The starting design is a 113-residue nanobody (VHH) that sits with all three CDRs against its target, a lipocalin-like domain-containing protein from Flavobacteriaceae. Every structure and outcome here is computed, and none has been measured.

Target: MIQKLQKITTLLVLMMVLSGCTNNPEDYLEHLEGYWEIERVILNDGSTKEYSYNDTVDFISLEDSQTGIRKKMKPNFMGTFETSKDAENFTIKIENDSMNVYYKTPFDTWKETVLLATKNQLKVINKNNAIFLYKRYKPININ

Starting design: QVQLQESGGGLVQPGGSLRLSCAASGTIFGFYEMGWYRQAPGKERELVASIKPGGRKKYAESVEGRFTISRDNVKNTLYLQMNSLKPEDTAMYYCRDEYSDSWGQGTQVTVSS

This is the structural model for those sequences.
């Protein structure tokens, strides 16, 4: 009886691990859009830089499930933004169960891999193994 | 925290129209993903429509083509235009801030002859 319970428990745990082992990149797509504020950078040597105040945020907008734009923006108190004229176009590719975001400008191309995207957190890693953690931008209530 | 107040519900005949409003305070909600949800008696609360910070909209299949979500960032107000109303649309309608999980108190829509 104990051996049967242990085998059943082991099988149940394996099924839970298999069900929960992979993040579905489709879930990340639901959360990528909007205004993101850099919170922390973790370098490949494990050192970190914390960001307590930012005068700009990153805006991500999707045109479809595979393409979009990213812009640096300055929020203002009227709920609008002063934007740079430069936008970074990107293409999303799901490769080996990873969500890769390929940016292209006239002068450069680069890739970031999405490690996590939730309603309030965005985590990406670049080619140098630097991890960028963003929080959802929430304007300060002035009233 | 974001505070949300719905209005504009009521009793309407089948085929009629209503416009729901959700006034937001405590934030500038143009930065947020906002949604309209509804709950009919004996059913779970379901998404009706949502709008992303960049303006991209999403609708439940049952209301697409009949309902329109919009917002006015100057007035800090979210809208739901409901046309061609059916008895199946009878529910309590709620406004939601998707990022903070804040809800309004709801406004009743009743579609009955």
């Amino acid at each position: 009886m104990i051996q049967k319970l242990q085998k059943i428990t082991t099988l149940l745990v394996l099924m839970m691990v298999l069900s929960g082992c992979t993040n579905n990149p489709e879930d990340y797509l639901e959360h990528l859009e909007g205004y993101w504020e850099i919170e922390r950078v973790i370098l490949n040597d494990g050192s970190t830089k914390e960001y307590s105040y930012n005068d700009t945020v990153d805006f991500i907008s999707l045109e479809d499930s595979q393409t979009g734009i990213r812009k640096k923006m300055k929020p203002n108190f009227m709920g609008t933004f002063e934007t740079s004229k430069d936008a970074e176009n990107f293409t999303i590719k799901i490769e080996n169960d990873s969500m890769n975001v390929y940016y292209k400008t006239p002068f450069d191309t680069w890739k970031e891999t999405v490690l996590l995207a939730t309603k309030n957190q965005l985590k990406v890693i670049n080619k140098n193994n630097a991890i960028f953690l963003y929080k959802r931008y929430k304007p300060i209530n002035i009233n | 925290q974001v505070q949300l107040q719905e209005s504009g519900g009521g009793l309407v005949q089948p085929g009629g129209s209503l416009r729901l409003s959700c006034a937001a305070s405590g934030t500038i909600f143009g930065f947020y993903e906002m949604g309209w949800y509804r709950q009919a008696p004996g059913k779970e609360r379901e998404l009706v429509a949502s709008i992303k910070p960049g303006g991209r909209k999403k609708y439940a299949e049952s209301v697409e083509g009949r309902f329109t979500i919009s917002r006015d960032n100057v007035k800090n107000t979210l809208y739901l235009q409901m046309n061609s109303l059916k008895p199946e649309d009878t529910a309590m309608y709620y406004c939601r801030d998707e990022y903070s999980d804040s809800w309004g108190q709801g406004t009743q829509v009743t579609v009955s002859s």

Numbering runs sequentially along each chain, not by an antibody scheme. In CDR1, F31 lies against a largely hydrophobic target patch made of Y35, G79, F81, Y137 and P139, with I28 and Y32 at its edges. In CDR2, P53 rests on target G34 and Y35, while K52, R56 and K58 engage the target's acidic E30 and E33. In CDR3, Y99 hydrogen-bonds to target N120 and R136, and D101 forms a salt bridge with target K119, which also has the binder's like-charged R96 nearby.

## Candidate 1: E98D/Y99N

As far as predicted binding goes, E98D/Y99N is detrimental. D98 gains a backbone hydrogen bond to target K119, and binder Y32 gains a bond to the backbone of target Y137. However, the smaller N99 gives up the tyrosine's bonds to target N120 and R136 and its packing on R136. Either swap could be responsible, and the starting design stays.

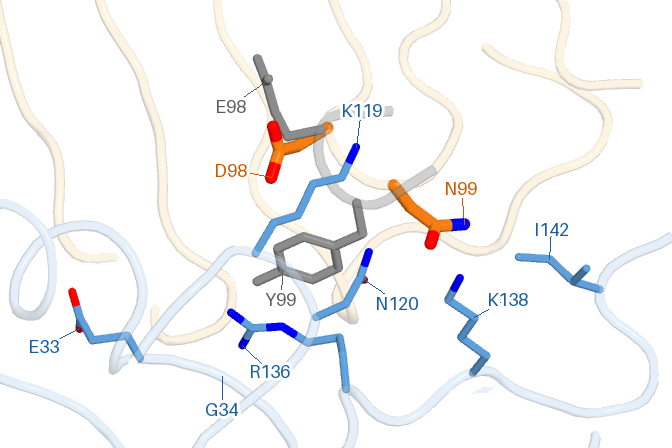
E98D/Y99N, with old side chains in gray, new ones in orange and target residues, including K119, N120 and R136, in blue. These views use one predicted model apiece and draw its polar contacts as dashes; only those that persist from model to model count as bonds in the text.

## Candidate 2: G54T/E98D

The model says G54T/E98D greatly weakens the interface. Beforehand, G54 only grazes target F59 and E98 only grazes target K119. The variant cannot be placed reliably, so there are no new contacts to explain the drop. Neither swap is kept.

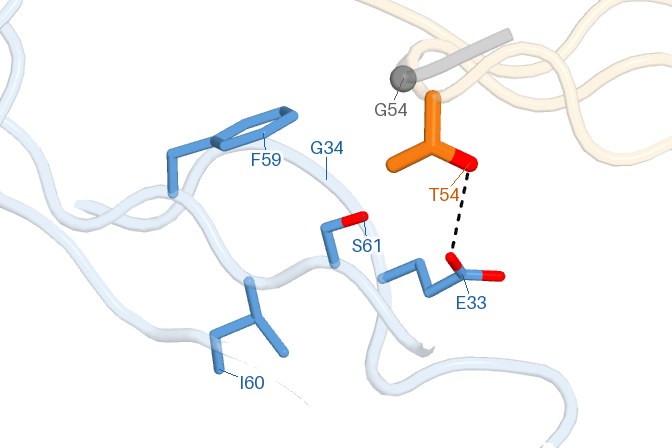
G54T beside target E33, F59 and S61.

## Candidate 3: G30M/S100N

Introduce G30M/S100N and what you get is an improvement in predicted binding. G30 hardly reaches target Y35, whereas methionine lays a flexible, nonpolar side chain on target G79 and F81, and binder F31 lets go of G79. N100 just brushes target K138, where serine had no stable contact. The new packing looks the likelier cause, though the swaps are not separated here. Both carry forward.

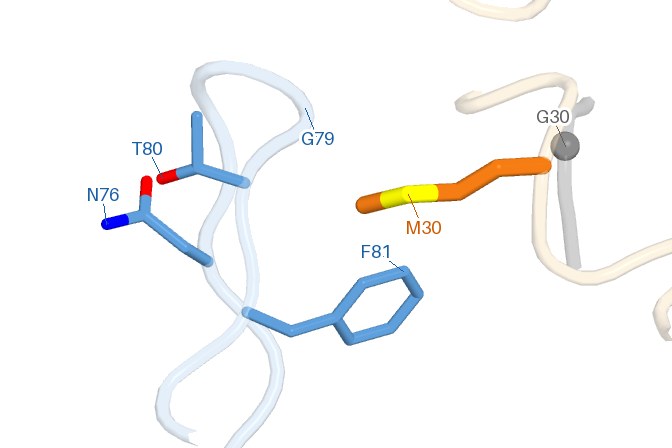
G30M with target N76, G79, T80 and F81.

## Candidate 4: F31L

Introduced into the best design so far, F31L produces a large loss in predicted binding. Leucine still meets target Y35, F81, Y137 and P139, but misses P75, which phenylalanine reaches in this design. A smaller, branched side chain probably fills the patch less well than a flat ring. F31 stays.

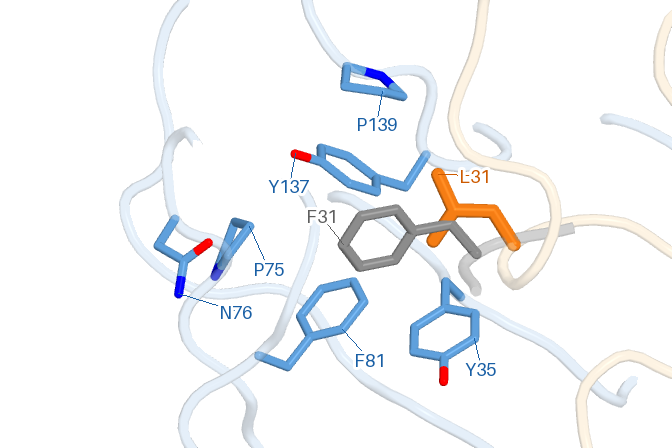
F31L among target Y35, P75, F81, Y137 and P139.

## Candidate 5: F31W/D101N

For modelled binding, F31W/D101N is highly detrimental, and no dependable pose emerges. Tryptophan may be too bulky for the space F31 occupies among the target's aromatics, and neutral asparagine cannot keep D101's salt bridge to target K119. The blame can't be divided, and both are dropped.

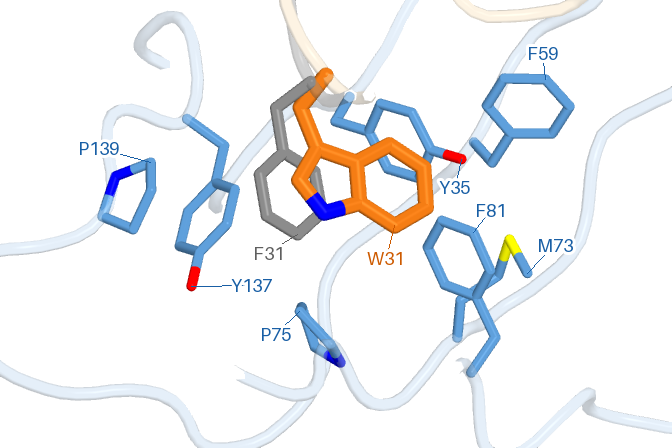
F31W laid onto the earlier pose, near target Y35, P75, F81 and Y137.

## Candidate 6: E98D

According to the model, E98D alone weakens the interface. Aspartate keeps the charge on a shorter side chain, and a glancing contact with target K119 becomes a hydrogen bond from the binder's backbone. That doesn't explain the decline. E98 is retained.

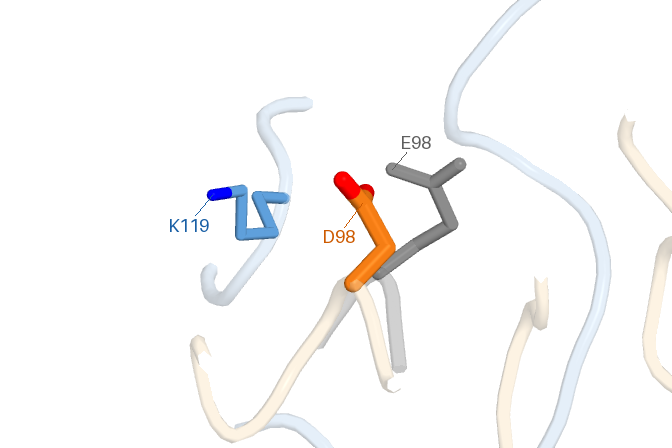
E98D next to target K119.

## Candidate 7: G54T/Y99N

Put in G54T/Y99N and predicted binding improves. Where glycine offered almost nothing, T54 hydrogen-bonds to target E33 and sits against E33, F59 and S61, a mixed surface suited to threonine's hydroxyl and methyl groups. N99 loses the tyrosine's hydrogen bonds to target R136 and K138, but still leans on R136 and now bonds to N120 and the K119 backbone. Binder Y32 and R56 also gain bonds to the target backbone, at Y137 and L62 respectively.

Both swaps carry forward. Each fared poorly earlier, paired with E98D and without G30M/S100N, so context appears to matter.

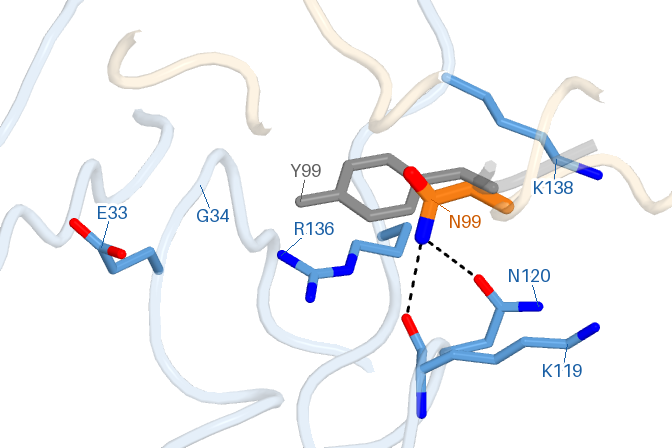
Y99N with target K119, N120, R136 and K138.

## Candidate 8: N99R/D101K

In the best design so far, N99R/D101K causes a steep loss in computed binding and leaves the pose uncertain. It replaces the asparagine bonded to target K119 and N120, while D101 has no stable contact in the current model. Adding positive charges near target K119, R136 and K138 plausibly causes repulsion. The pair is discarded.

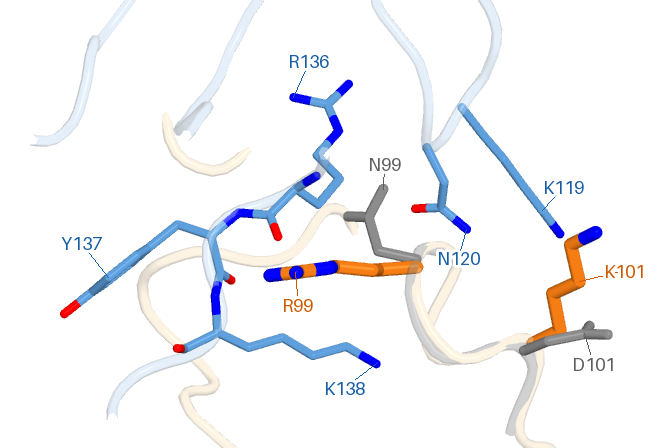
N99R/D101K laid onto the earlier pose, with target K119, N120, R136 and K138.

## Candidate 9: G26S/Y32A

As far as expected binding goes, G26S/Y32A is very damaging, with no trustworthy placement on the target. Alanine removes the ring and hydroxyl of Y32, the residue that was bonded to the backbone of target Y137. G26 has no persistent contact at this stage, though its flexibility could matter to the loop. Neither swap is kept.

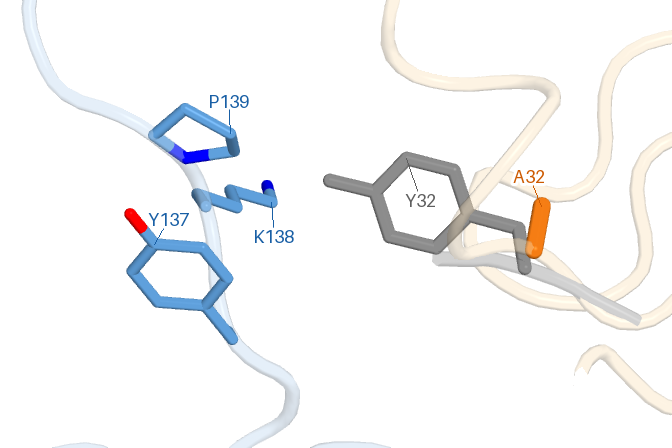
Y32A laid onto the earlier pose, beside target Y137, K138 and P139.

## Candidate 10: F31V/K52R

The model says F31V/K52R severely weakens the interface, and it settles on no clear pose. Valine is probably too short to span the patch from target Y35 to P139. Arginine keeps the charge, but its broader tip may disturb K52's bond to the target E30 backbone and its fit against E33. F31 and K52 stay.

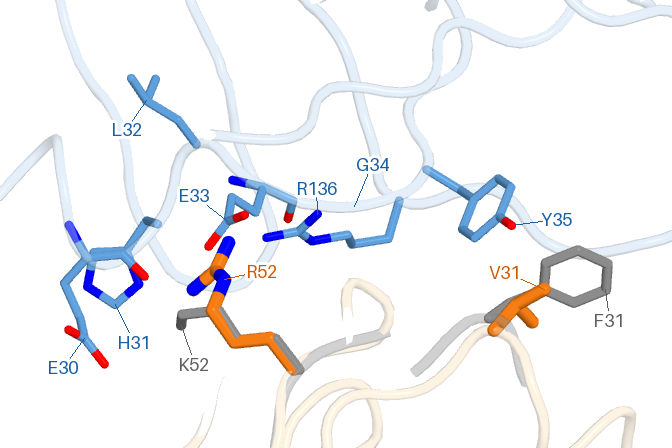
F31V/K52R laid onto the earlier pose, with target E30, E33 and Y35.

## Candidate 11: N99T/N100D

Introduce N99T/N100D and you get a sharp decline in predicted binding. D100 gains a salt bridge with target K138, and T99 rests on target R136 and K138. But of N99's hydrogen bonds, only the one from its backbone to target N120 survives, and binder Y32 loses its bond to target Y137. The new charge pair apparently cannot make up for these losses, and both swaps are dropped.

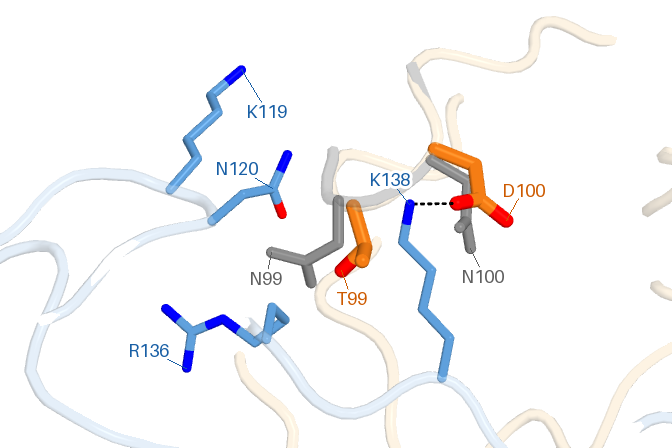
N99T/N100D facing target K119, N120, R136 and K138.

## Candidate 12: G26T/Y32F

Added to the best design so far, G26T/Y32F produces a large loss in modelled binding, with no reliable pose. Phenylalanine keeps the ring but lacks the hydroxyl, a possible source of Y32's bond to target Y137. As in candidate 9, though, G26 changes too, so losing the glycine could explain both results. Neither swap goes forward.

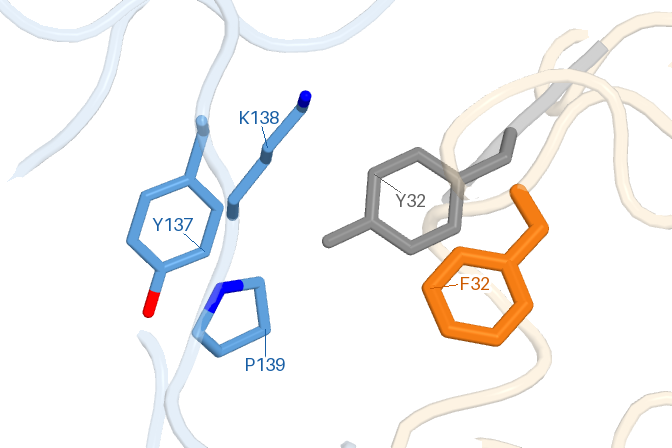
Y32F near target Y137, K138 and P139.

## Candidate 13: E98D

In terms of predicted binding, E98D is detrimental in this updated background too. Either acid only skims target K119, and binder Y32 picks up packing on target R136. The contacts again offer no explanation, and E98 stays.

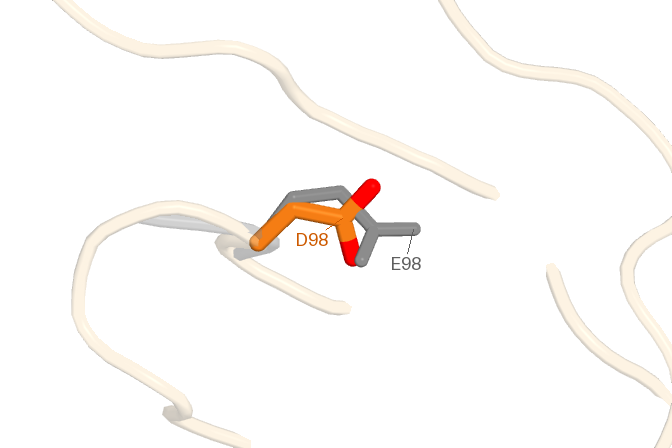
E98D, with no target residue close enough to draw.

## Candidate 14: F29I

The model says F29I strengthens the interface. Neither phenylalanine nor isoleucine makes lasting contact with the target, so direct contacts don't account for it. One possibility is that isoleucine helps CDR1 present the neighbouring M30, F31 and Y32. The swap carries forward.

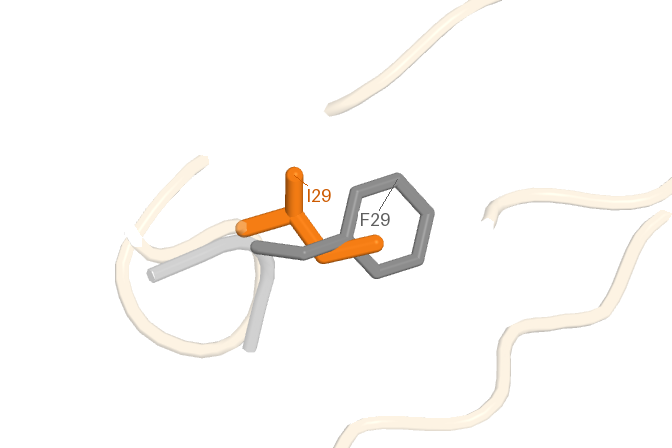
F29I, with no target residue near enough to be shown.

## Candidate 15: M30G/N99Y

Restore two starting residues with M30G/N99Y and predicted binding declines. Glycine gives up methionine's packing on target G79 and F81, although binder F31 regains G79. Tyrosine hydrogen-bonds to target R136 and lies against K119, but loses asparagine's side-chain bonds to target N120 and the K119 backbone. This supports keeping M30 and N99 without showing which matters more.

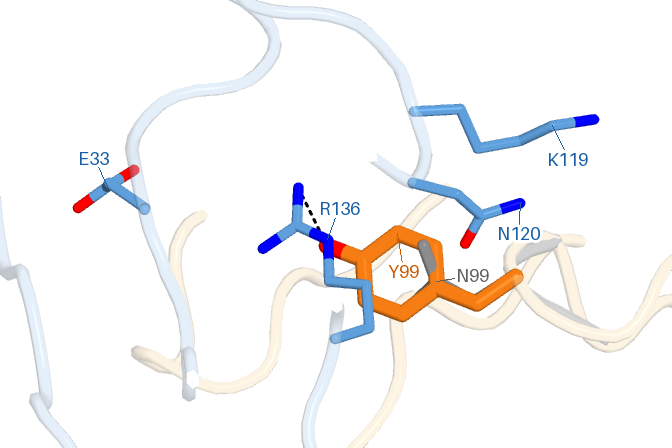
N99Y with target E33, K119, N120 and R136.

## Candidate 16: F31H/Y32Q

Introduced into the best design so far, F31H/Y32Q produces a large loss in computed binding. H31 keeps contact with target Y35, F81 and P139 and bonds to the G79 backbone, but loses Y137. Q32 retains neither the tyrosine's packing on target Y137 nor its hydrogen bond there. More polar residues seem a poor match for this hydrophobic surface, and both aromatics stay.

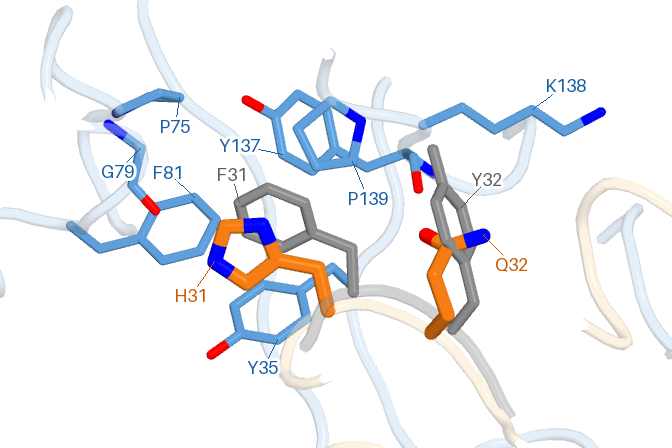
F31H/Y32Q among target Y35, G79, F81, Y137 and P139.

## Candidate 17: E98D

As far as predicted binding goes, E98D is about neutral now that I29 is present. E98 already bonds to target K119 through its backbone, and D98 does the same, as a backbone contact needs no particular side chain. With nothing gained, E98 is kept.

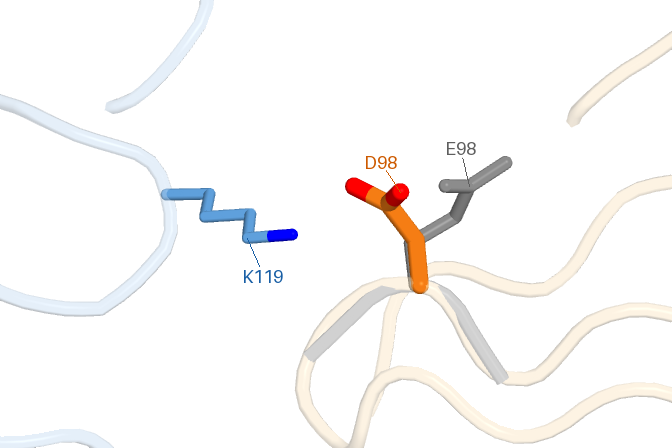
E98D alongside target K119.

## Candidate 18: T54V

The model says T54V weakens the interface. Valine has nearly threonine's shape and still contacts target E33, F59 and S61, but a methyl in place of the hydroxyl removes the hydrogen bond to E33. Binder K52 and R56 also stop packing against that glutamate, suggesting the hydroxyl helps hold it in position. T54 stays.

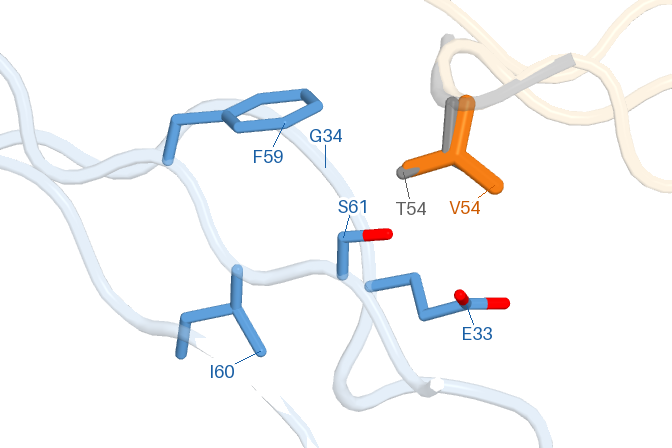
T54V beside target E33, F59 and S61.

## The final design and what the target wants

The best design overall is candidate 14, carrying F29I/G30M/G54T/Y99N/S100N, and its predicted binding is far better than the starting design's.

Final design: QVQLQESGGGLVQPGGSLRLSCAASGTIIMFYEMGWYRQAPGKERELVASIKPTGRKKYAESVEGRFTISRDNVKNTLYLQMNSLKPEDTAMYYCRDENNDSWGQGTQVTVSS

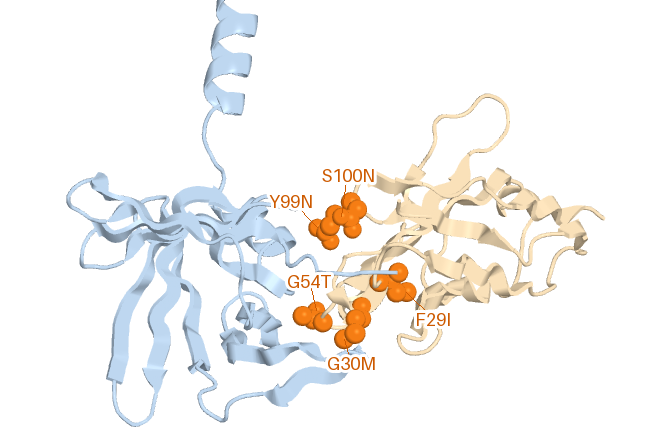
The whole final complex, with the target in pale blue, the binder in pale orange and side chains that differ from the start as orange spheres.

In CDR1, the predictions favor hydrophobic coverage: phenylalanine at 31 against target Y35, F81, Y137 and P139, methionine at 30 over G79 and F81, and tyrosine at 32 bonding to the Y137 backbone. Isoleucine at 29 helps without steady contact. In CDR2, they favor a small hydroxyl-bearing residue, threonine, at 54 beside target E33, with the binder's basic K52, R56 and K58 retained around target E30 and E33. In CDR3, they favor asparagine at 99, at least alongside T54, for hydrogen bonds to target K119 and N120, with acidic E98 and D101 kept near K119.

The predictions argue against leucine at binder position 31 and valine at 54, and aspartate at 98 never helps on its own. On the less direct evidence of paired swaps, they also favor avoiding larger, smaller or more polar replacements for F31, changes to G26 and Y32 together, and added positive charge where CDR3 faces the target's basic residues.